Nanobody Variants Against a DUF427 Domain-Containing Protein

The surface covered by this nanobody lay across several strands and adjoining loops of a DUF427 domain-containing protein from Actinomycetes. It was rich in aromatic side chains, with threonines and acidic residues offering polar partners among them. All structures and binding outcomes described here came from computational prediction, and none was measured.

Target sequence: MTAGHRITVEKGTEHVRVVHGDQVLADTDRPLVLRETGLPVRYYIPAEDVRLDLLTPSDTHTYCPFKGTASYWSLPDAADLVWAYPDPKPEVAEIKDHLCFYEVEITD

Starting nanobody sequence: QLQLVESGGGLVQAGGSMRLSCAASRNVAYAEIGWHRQAPGKQRELVAKIVRKTPDYADSVKGRFTISRDNTKNTVYLQMNSLKVEDTAVYYCAALYPGGYGPYWGQGTQVTVSS

Co-folded model of the target and the binder:
């Protein structure tokens, strides 16, 4: 772990929902809440609660030395709005099989 | 891989205006796009950023600089007005994807403000 950089992953109590236009792309009561130094709070949604059938894999990949290589997904009008770490680094292994959306709604 | 190309820099008199452009090689609507600057002997500092449609500015440039985005051209602009000698720096465009660490950087463009 690089000095001063911290990541925590906790089971969230929030209900998390993602809507694009009039379409629900994700809906979960089991989000993981990832907090990372200098970055916004992110909600990682179990893949089984995501409409992956509505998303198109992107050729965009980015690397984070703390989380691993991110893969991205798109909609026709929303490039790279979703990412995940298919092989996350050990310190954040919990986010495996979870996807993160750029914007989410917190209900309840 | 994402490429960022800055343009529009040069020499300008204090009190003048200049517009910088940052052309991206692909759609960056869901990336944070920012302008940073580095004066000689100083650390690179954030000047302005735009997340989706929401701009944010360093205190030293508020009211003088405006960041904007044209997603149809994959281009981000920095309009710099009321320029001061202390605005002299190399200006870098940066894009930060939410799943990455550290931004993708352009090559930089020199802005020189003469008195």
């Amino acid at each position: 772990m690089t000095a001063g950089h911290r990541i925590t992953v906790e089971k969230g109590t929030e209900h998390v929902r993602v809507v694009h236009g009039d379409q629900v792309l994700a809906d979960t009561d089991r989000p993981l809440v990832l907090r990372e130094t200098g970055l916004p709070v992110r909600y990682y949604i179990p893949a089984e609660d995501v409409r992956l059938d509505l998303l198109t894999p992107s050729d965009t990949h980015t690397y984070c030395p703390f989380k691993g290589t991110a893969s991205y997904w798109s909609l026709p009008d929303a490039a790279d709005l979703v990412w995940a770490y298919p092989d996350p680094k050990p310190e954040v292994a919990e986010i495996k099989d979870h996807l993160c959306f750029y914007e989410v709604e917190i209900t309840d | 891989q994402l490429q960022l190309v800055e343009s529009g820099g040069g020499l300008v008199q204090a009190g003048g205006s200049m517009r910088l452009s940052c052309a991206a090689s692909r759609n960056v609507a869901y990336a944070e796009i920012g302008w940073h600057r580095q004066a000689p002997g100083k650390q690179r500092e954030l000047v302005a950023k735009i997340v989706r449609k929401t701009p944010d500015y360093a205190d030293s440039v508020k009211g003088r600089f405006t960041i904007s985005r044209d997603n149809t051209k994959n281009t981000v602009y920095l309009q710099m007005n009321s320029l001061k000698v202390e605005d002299t720096a190399v200006y870098y465009c940066a894009a930060l994807y939410p799943g990455g660490y550290g931004p993708y950087w352009g090559q930089g463009t020199q802005v020189t403000v003469s008195s």

Residues are numbered sequentially along each chain, not by an antibody scheme. In the starting model, the binder's CDR3 loop lay against target Thr62, Tyr72, Trp83 and Tyr85. CDR1 reached target Asp59, Thr60 and the loop around Ala79, while CDR2 rested on target Tyr102. Each variant was made from, and compared with, the best design so far, called the template.

1. The double mutation Y97L/G99V in CDR3 was predicted to impair binding severely. In the template, binder Tyr97 packed against target Thr60, Thr62, Tyr72 and Asp80, and the backbone of binder Gly99 hydrogen-bonded to target Thr62, Tyr72 and Tyr85. The variant could not be placed reliably on the target. Leucine lacks the broad face of a tyrosine ring, and valine adds a branched side chain where the backbone had approached closely, so either could have been responsible.

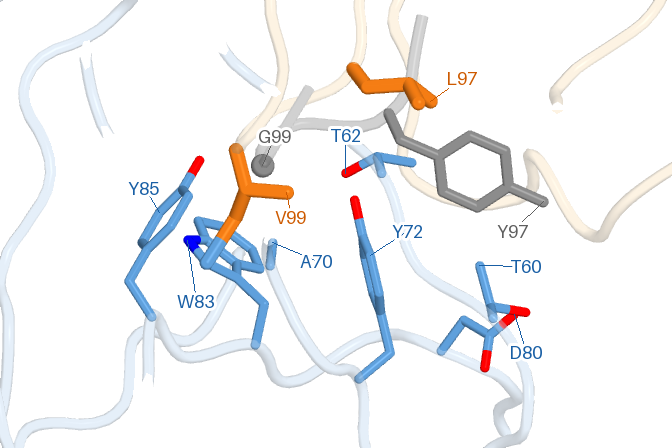
Y97L/G99V near target Thr60, Thr62, Tyr72, Asp80 and Tyr85, with old side chains in gray, new ones in orange and target residues in blue. These views use one predicted model apiece and draw its polar contacts as dashes; some don't hold up in repeat predictions, and the text doesn't count them.

2. N27V/P98Y gave a large predicted loss of affinity. Binder Asn27, in CDR1, had rested on target Ala79, and binder Pro98, in CDR3, on target Trp83 and Tyr102. No dependable binding mode remained. Tyrosine may have been too bulky to replace the compact proline ring, although its effect could not be separated from that of the valine.

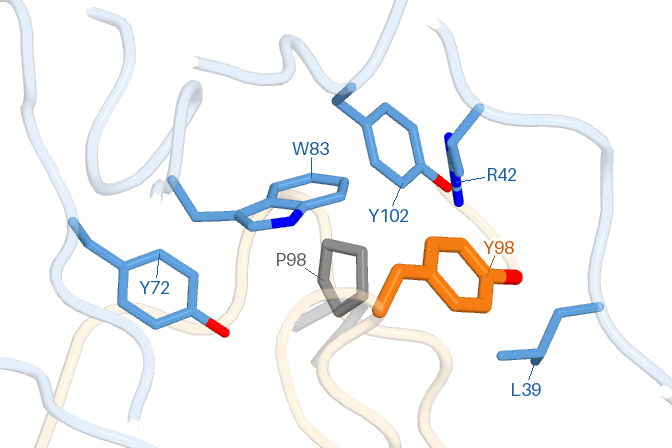
P98Y with target Arg42, Tyr72, Trp83 and Tyr102.

3. With V51L, in CDR2, predicted affinity decreased sharply. Binder Val51 had packed against target Tyr102, whereas the leucine variant had no well-defined position on the target. Both side chains are hydrophobic, but leucine is longer and branches farther from the backbone, which suggested that shape mattered at this site.

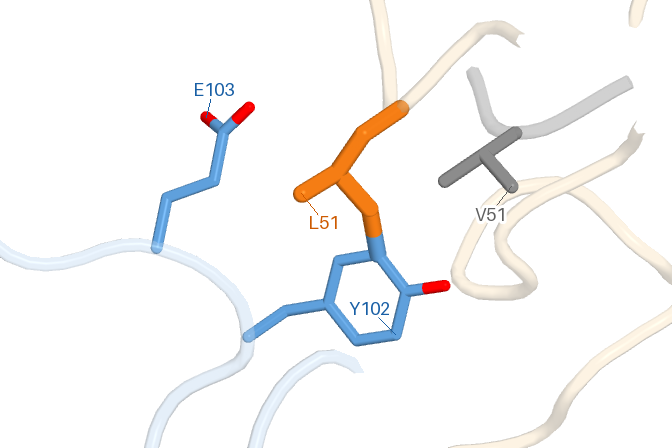
V51L beside target Tyr102 and Glu103.

4. The CDR2 pair R52G/T54S was expected to reduce affinity greatly. Binder Arg52 had lain against target Tyr102, while binder Thr54 had no persistent target contact. The new complex was too uncertain to interpret. Glycine removes a long side chain able to cover an aromatic ring and also loosens the backbone, making R52G the likelier cause, though it was not tested alone.

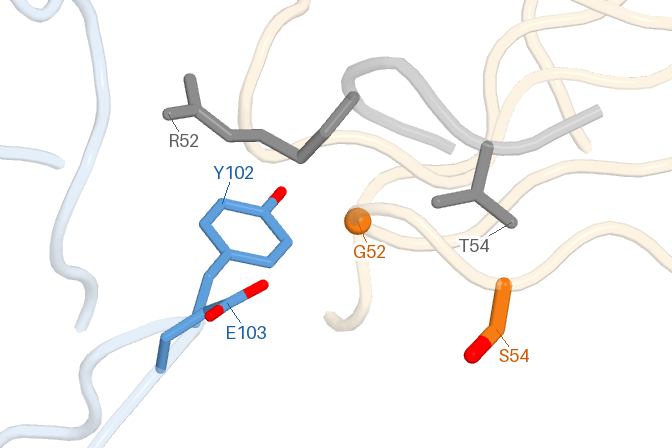
R52G/T54S with target Tyr102 and Glu103.

5. The modelled interface deteriorated markedly with Y30R in CDR1. Binder Tyr30 had packed against target Ala78, Leu81 and Tyr102, and the arginine variant yielded no trustworthy complex. A flexible, charged side chain was probably a poor substitute for a ring on this largely nonpolar patch.

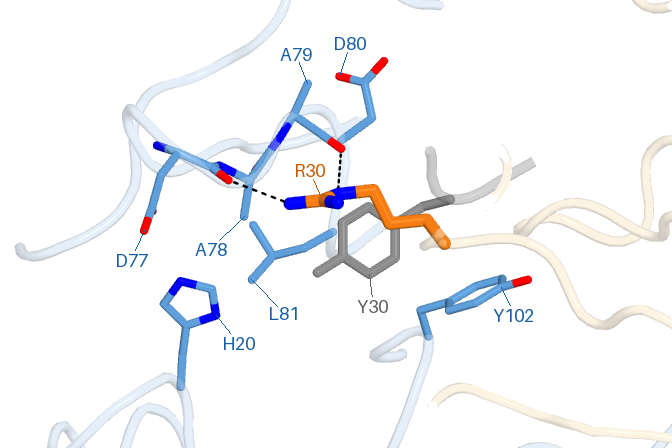
Y30R among target Ala78, Asp80, Leu81 and Tyr102.

6. P98W was predicted to impair binding strongly. Binder Pro98 had fitted against target Trp83 and Tyr102, but with tryptophan there, the nanobody's placement became unreliable. The space beside these target rings seemed unable to accept a large, rigid indole.

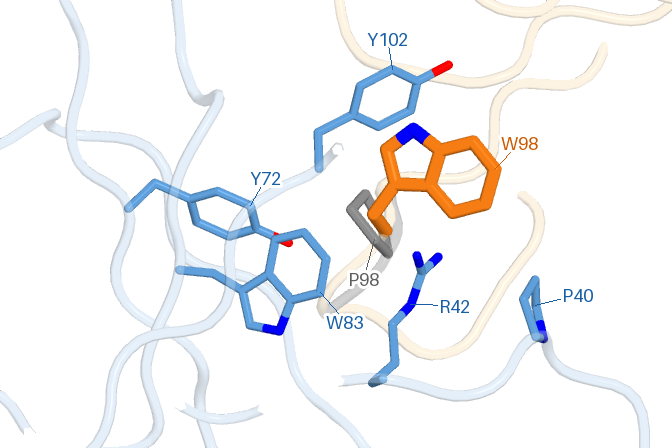
P98W with target Pro40, Arg42, Tyr72, Trp83 and Tyr102.

7. V51L/G99D produced a steep predicted loss of affinity. It altered both the residue packed on target Tyr102 and the glycine bonded to target Thr62, Tyr72 and Tyr85, and no credible bound arrangement emerged. Because V51L alone had already had this effect, the variant said little about aspartate at position 99.

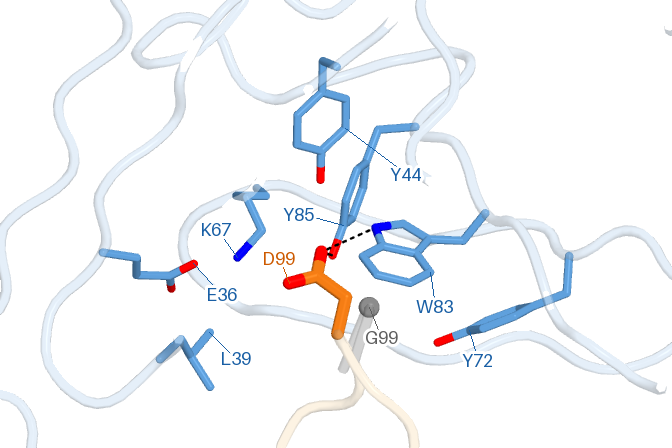
G99D with target Glu36, Lys67, Tyr72, Trp83 and Tyr85.

8. For R26L, in CDR1, predicted affinity decreased greatly. Binder Arg26 had formed a salt bridge with target Asp59 and a hydrogen bond to target Thr60. Leucine's side chain can make neither interaction, which may explain why the variant could not be positioned with confidence. The starting design remained the template.

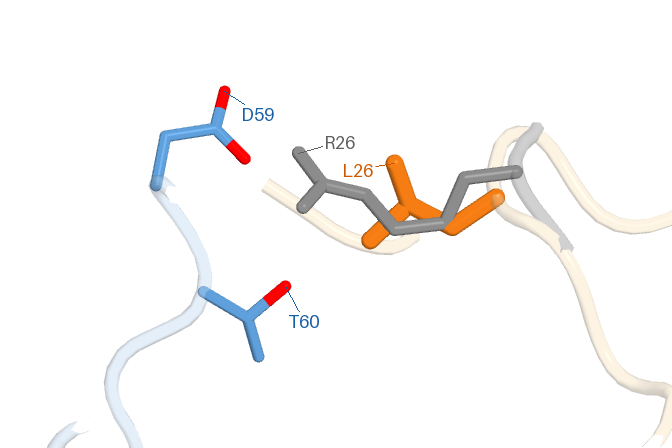
R26L, superimposed on the earlier design's pose, beside target Asp59 and Thr60.

9. A29D, also in CDR1, was predicted to improve binding. Binder Ala29 had made no regular contact, and the aspartate only grazed target Asp77. A marginal approach between two acidic residues did not explain the gain. A29D was carried forward in the new template.

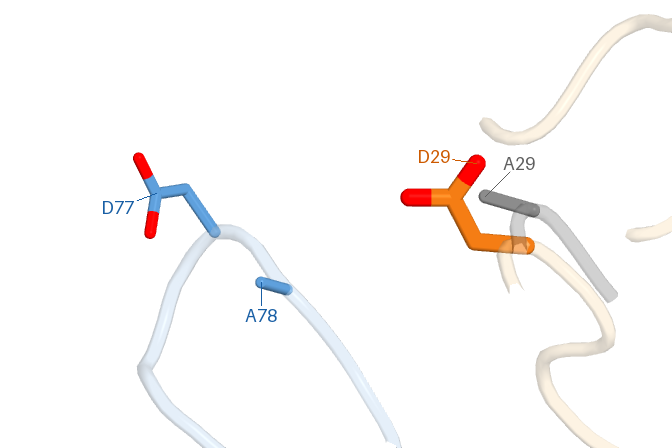
A29D near target Asp77 and Ala78.

10. N27Y was expected to reduce affinity. The tyrosine packed on target Ala79, as the asparagine had, and binder Asp29 and Tyr30 gained contacts with target Ala79 and Asp80, respectively. In CDR3, however, the backbone hydrogen bonds from binder Gly100 to target Thr62 and from binder Tyr101 to target Tyr63 disappeared. Added packing by one loop may have come at the cost of the fit of another.

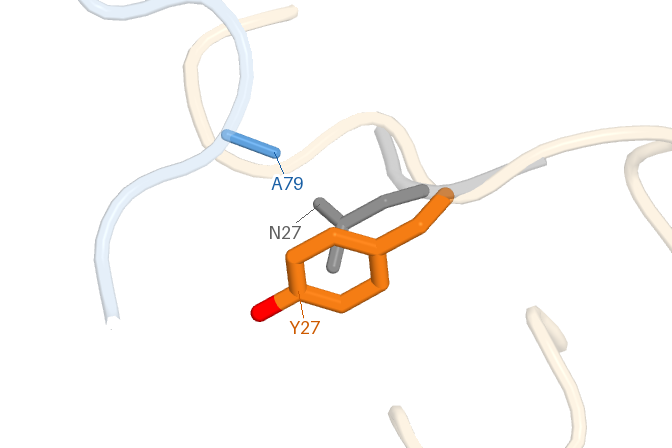
N27Y beside target Ala79.

11. G99P led to a large predicted loss of binding. The backbone of binder Gly99 had bonded to target Thr62, Tyr72 and Tyr85, but the variant's model was too doubtful for contacts to be assigned. Proline has no amide hydrogen, restricts backbone angles and takes up more room than glycine, and any of these could have disturbed that close approach.

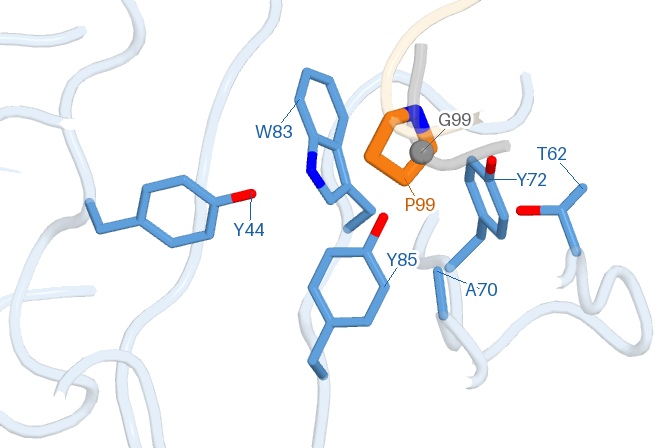
G99P among target Thr62, Tyr72, Trp83 and Tyr85.

12. With Y30H/G99I, the modelled interface deteriorated severely. Histidine offered a smaller, more polar ring to target Ala78, Leu81 and Tyr102, while isoleucine put a bulky side chain at the hydrogen-bonded CDR3 glycine. No reliable complex was obtained, and the loss could not be assigned to either mutation alone.

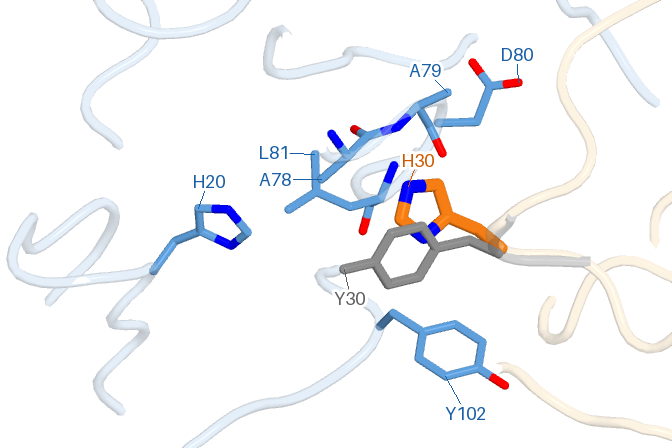
Y30H, overlaid on the earlier design's pose, with target His20, Ala78, Leu81 and Tyr102.

13. V28T, in CDR1, left predicted affinity essentially unchanged. Neither valine nor the similarly shaped threonine made a lasting target contact, so the added hydroxyl apparently had little to gain or disrupt at the interface. The mutation was not retained.

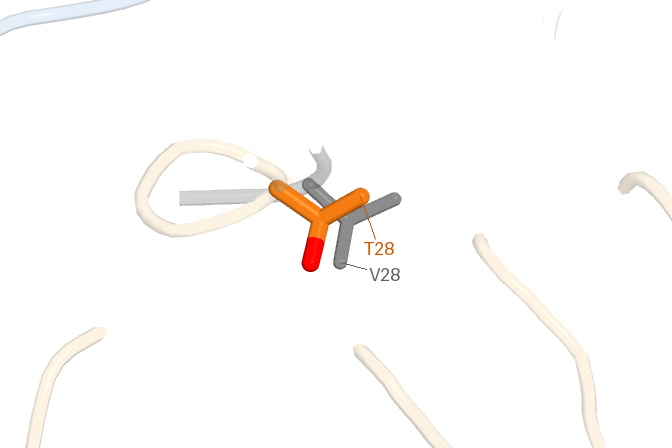
V28T, with no target residue close enough to be drawn.

14. A31V/G102D, in CDR1 and CDR3 respectively, was expected to enhance affinity greatly. Neither binder position touched the target consistently, before or after mutation. Elsewhere, binder Pro98 gained packing on target Tyr72, while binder Tyr101 lost contact with target Cys64 and binder Tyr104 with target Thr62. These shifts did not account for so large a gain. An indirect effect on loop conformation was possible, but neither mutation could be credited separately. Both joined A29D in the template.

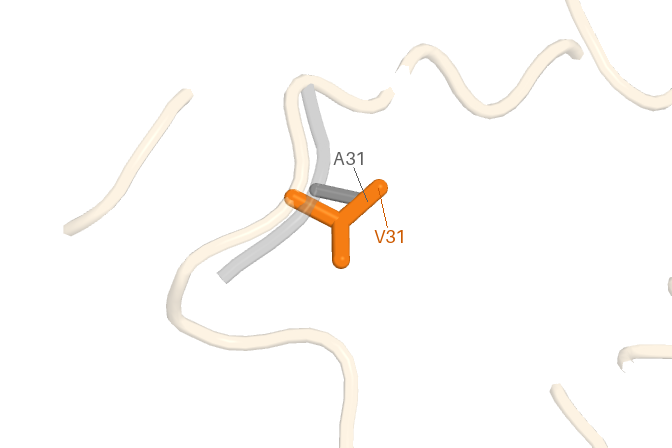
A31V, with no target residue within drawing range.

15. P98F/G99S was predicted to impair binding severely. Binder Phe98 packed on target Trp83 and Tyr102, where the template's proline had met Tyr72 and Trp83. Binder Ser99 touched target Trp83 and kept the backbone bond to Tyr85, but now bonded to Thr62 and Tyr72 through its side chain. Binder Gly100 lost its bond to target Thr62, and binder Asn27 left target Ala79. New contacts, including a salt bridge from binder Arg26 to target Asp80, evidently did not compensate.

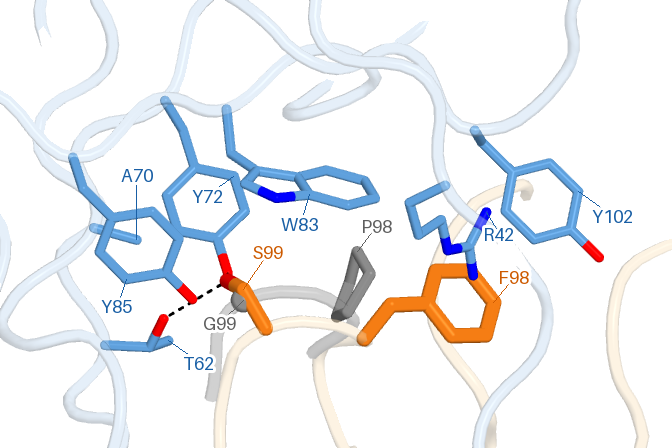
P98F/G99S with target Thr62, Tyr72, Trp83, Tyr85 and Tyr102.

16. G99D on its own decreased predicted affinity. Binder Asp99 formed salt bridges with target Arg42 and Lys67, packed on Trp83 and Tyr85, and hydrogen-bonded to Tyr85. Binder Tyr97 and Tyr104 also gained hydrogen bonds, to target Asp80 and the His61 backbone. However, the glycine's backbone bonds were lost, as were the contacts of binder Asn27, Pro98 and Gly100 with target Ala79, Tyr72 and Thr62, respectively. The original seating of the loop appeared to be worth more than the complementary charges.

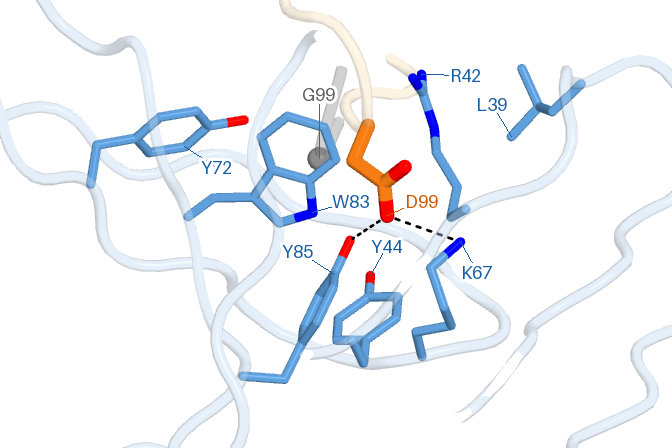
G99D with target Arg42, Lys67, Tyr72, Trp83 and Tyr85.

17. The single mutation G99S gave a large predicted loss of affinity. Serine again replaced the backbone bonds to target Thr62 and Tyr72 with side-chain bonds, and it packed on target Trp83 and Tyr85. Despite new polar contacts elsewhere, binder Asn27, Pro98 and Gly100 lost the same contacts as in variant 16. Even a small side chain thus seemed to displace the loop, and aspartate may have fared less badly because its salt bridges repaid part of the cost. G99S was also enough to explain variant 15, leaving the effect of P98F unresolved.

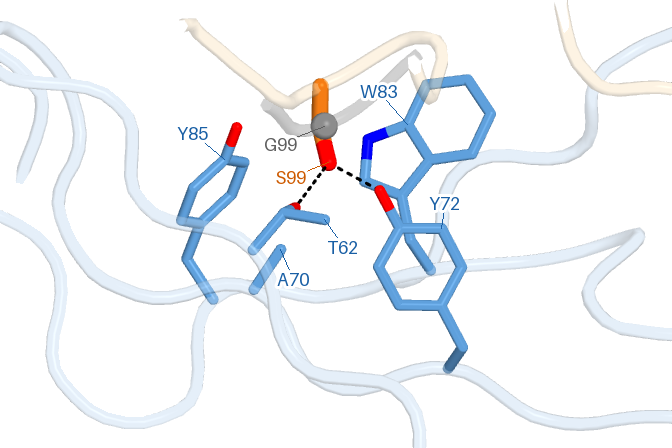
G99S among target Thr62, Ala70, Tyr72, Trp83 and Tyr85.

18. R52H/G99D was expected to reduce affinity sharply. In this template, binder Arg52 packed on target Tyr102 and Glu103 and formed a salt bridge with the latter, whereas histidine kept no stable contact. Binder Asp99 again paired with target Arg42 and Lys67, but also lay near the like charge of target Glu36, and binder Gly100 again lost its bond to target Thr62. The loss exceeded that of G99D alone, suggesting that the arginine's reach and charge contributed to the interface.

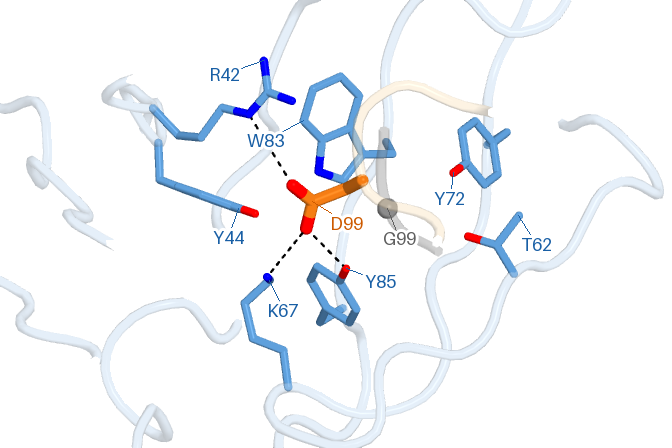
G99D with target Arg42, Thr62, Lys67, Trp83 and Tyr85.

19. With P98M, predicted affinity increased. Binder Pro98 had packed on target Tyr72 and Trp83, and methionine packed on Trp83 and Tyr102. Its flexible, unbranched side chain may have adapted to these rings where tryptophan could not, although P98W was tested on an earlier template. The mutation was kept.

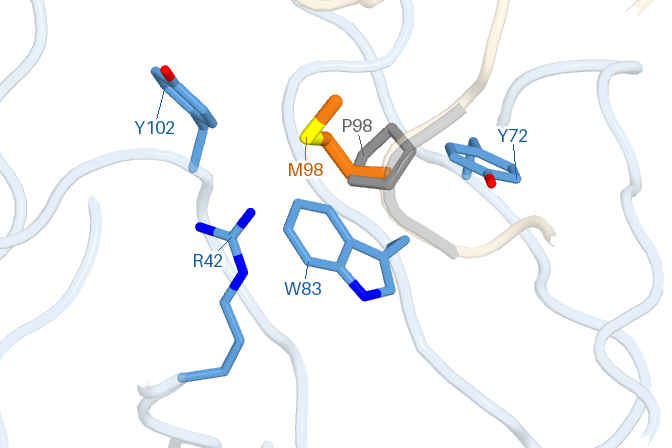
P98M with target Arg42, Tyr72, Trp83 and Tyr102.

The best design overall was variant 19, which carried A29D/A31V/P98M/G102D. Its interface was modelled with confidence, and it showed a large predicted gain in binding over the starting nanobody.

Final sequence: QLQLVESGGGLVQAGGSMRLSCAASRNVDYVEIGWHRQAPGKQRELVAKIVRKTPDYADSVKGRFTISRDNTKNTVYLQMNSLKVEDTAVYYCAALYMGGYDPYWGQGTQVTVSS

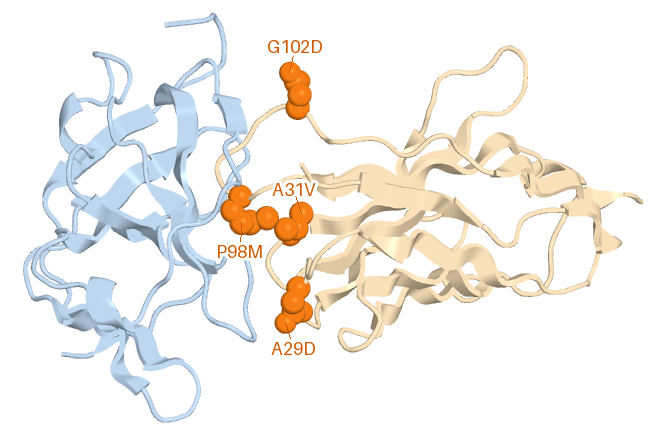
The whole final complex, with the target in pale blue, the binder in pale orange and the side chains of A29D/A31V/P98M/G102D as orange spheres.

Taken together, the predictions favored a binder that laid its CDR3 backbone directly on the target, with Gly99 bonding to target Thr62, Tyr72 and Tyr85, and Gly100 to Thr62. They preferred a flexible hydrophobic residue, methionine, at binder position 98 against target Trp83 and Tyr102. Aromatic rings flanked this segment: binder Tyr97 covered target Thr60, Thr62, Tyr72 and Asp80, and binder Tyr101 covered Cys64, Pro65 and Phe66, though neither tyrosine was tested alone.

Outside CDR3, the predictions favored tyrosine at binder position 30 and compact valine at 51, both against target Tyr102, and arginines at 26 and 52 facing target Asp59 and Glu103. They also favored binder Asp29 and the Val31/Asp102 pair, for reasons the contacts did not reveal. The changes to avoid were adding a side chain at 99, even one that made new contacts, placing tryptophan at 98 or tyrosine at 27, lengthening Val51, putting arginine in place of Tyr30, and removing either interface arginine.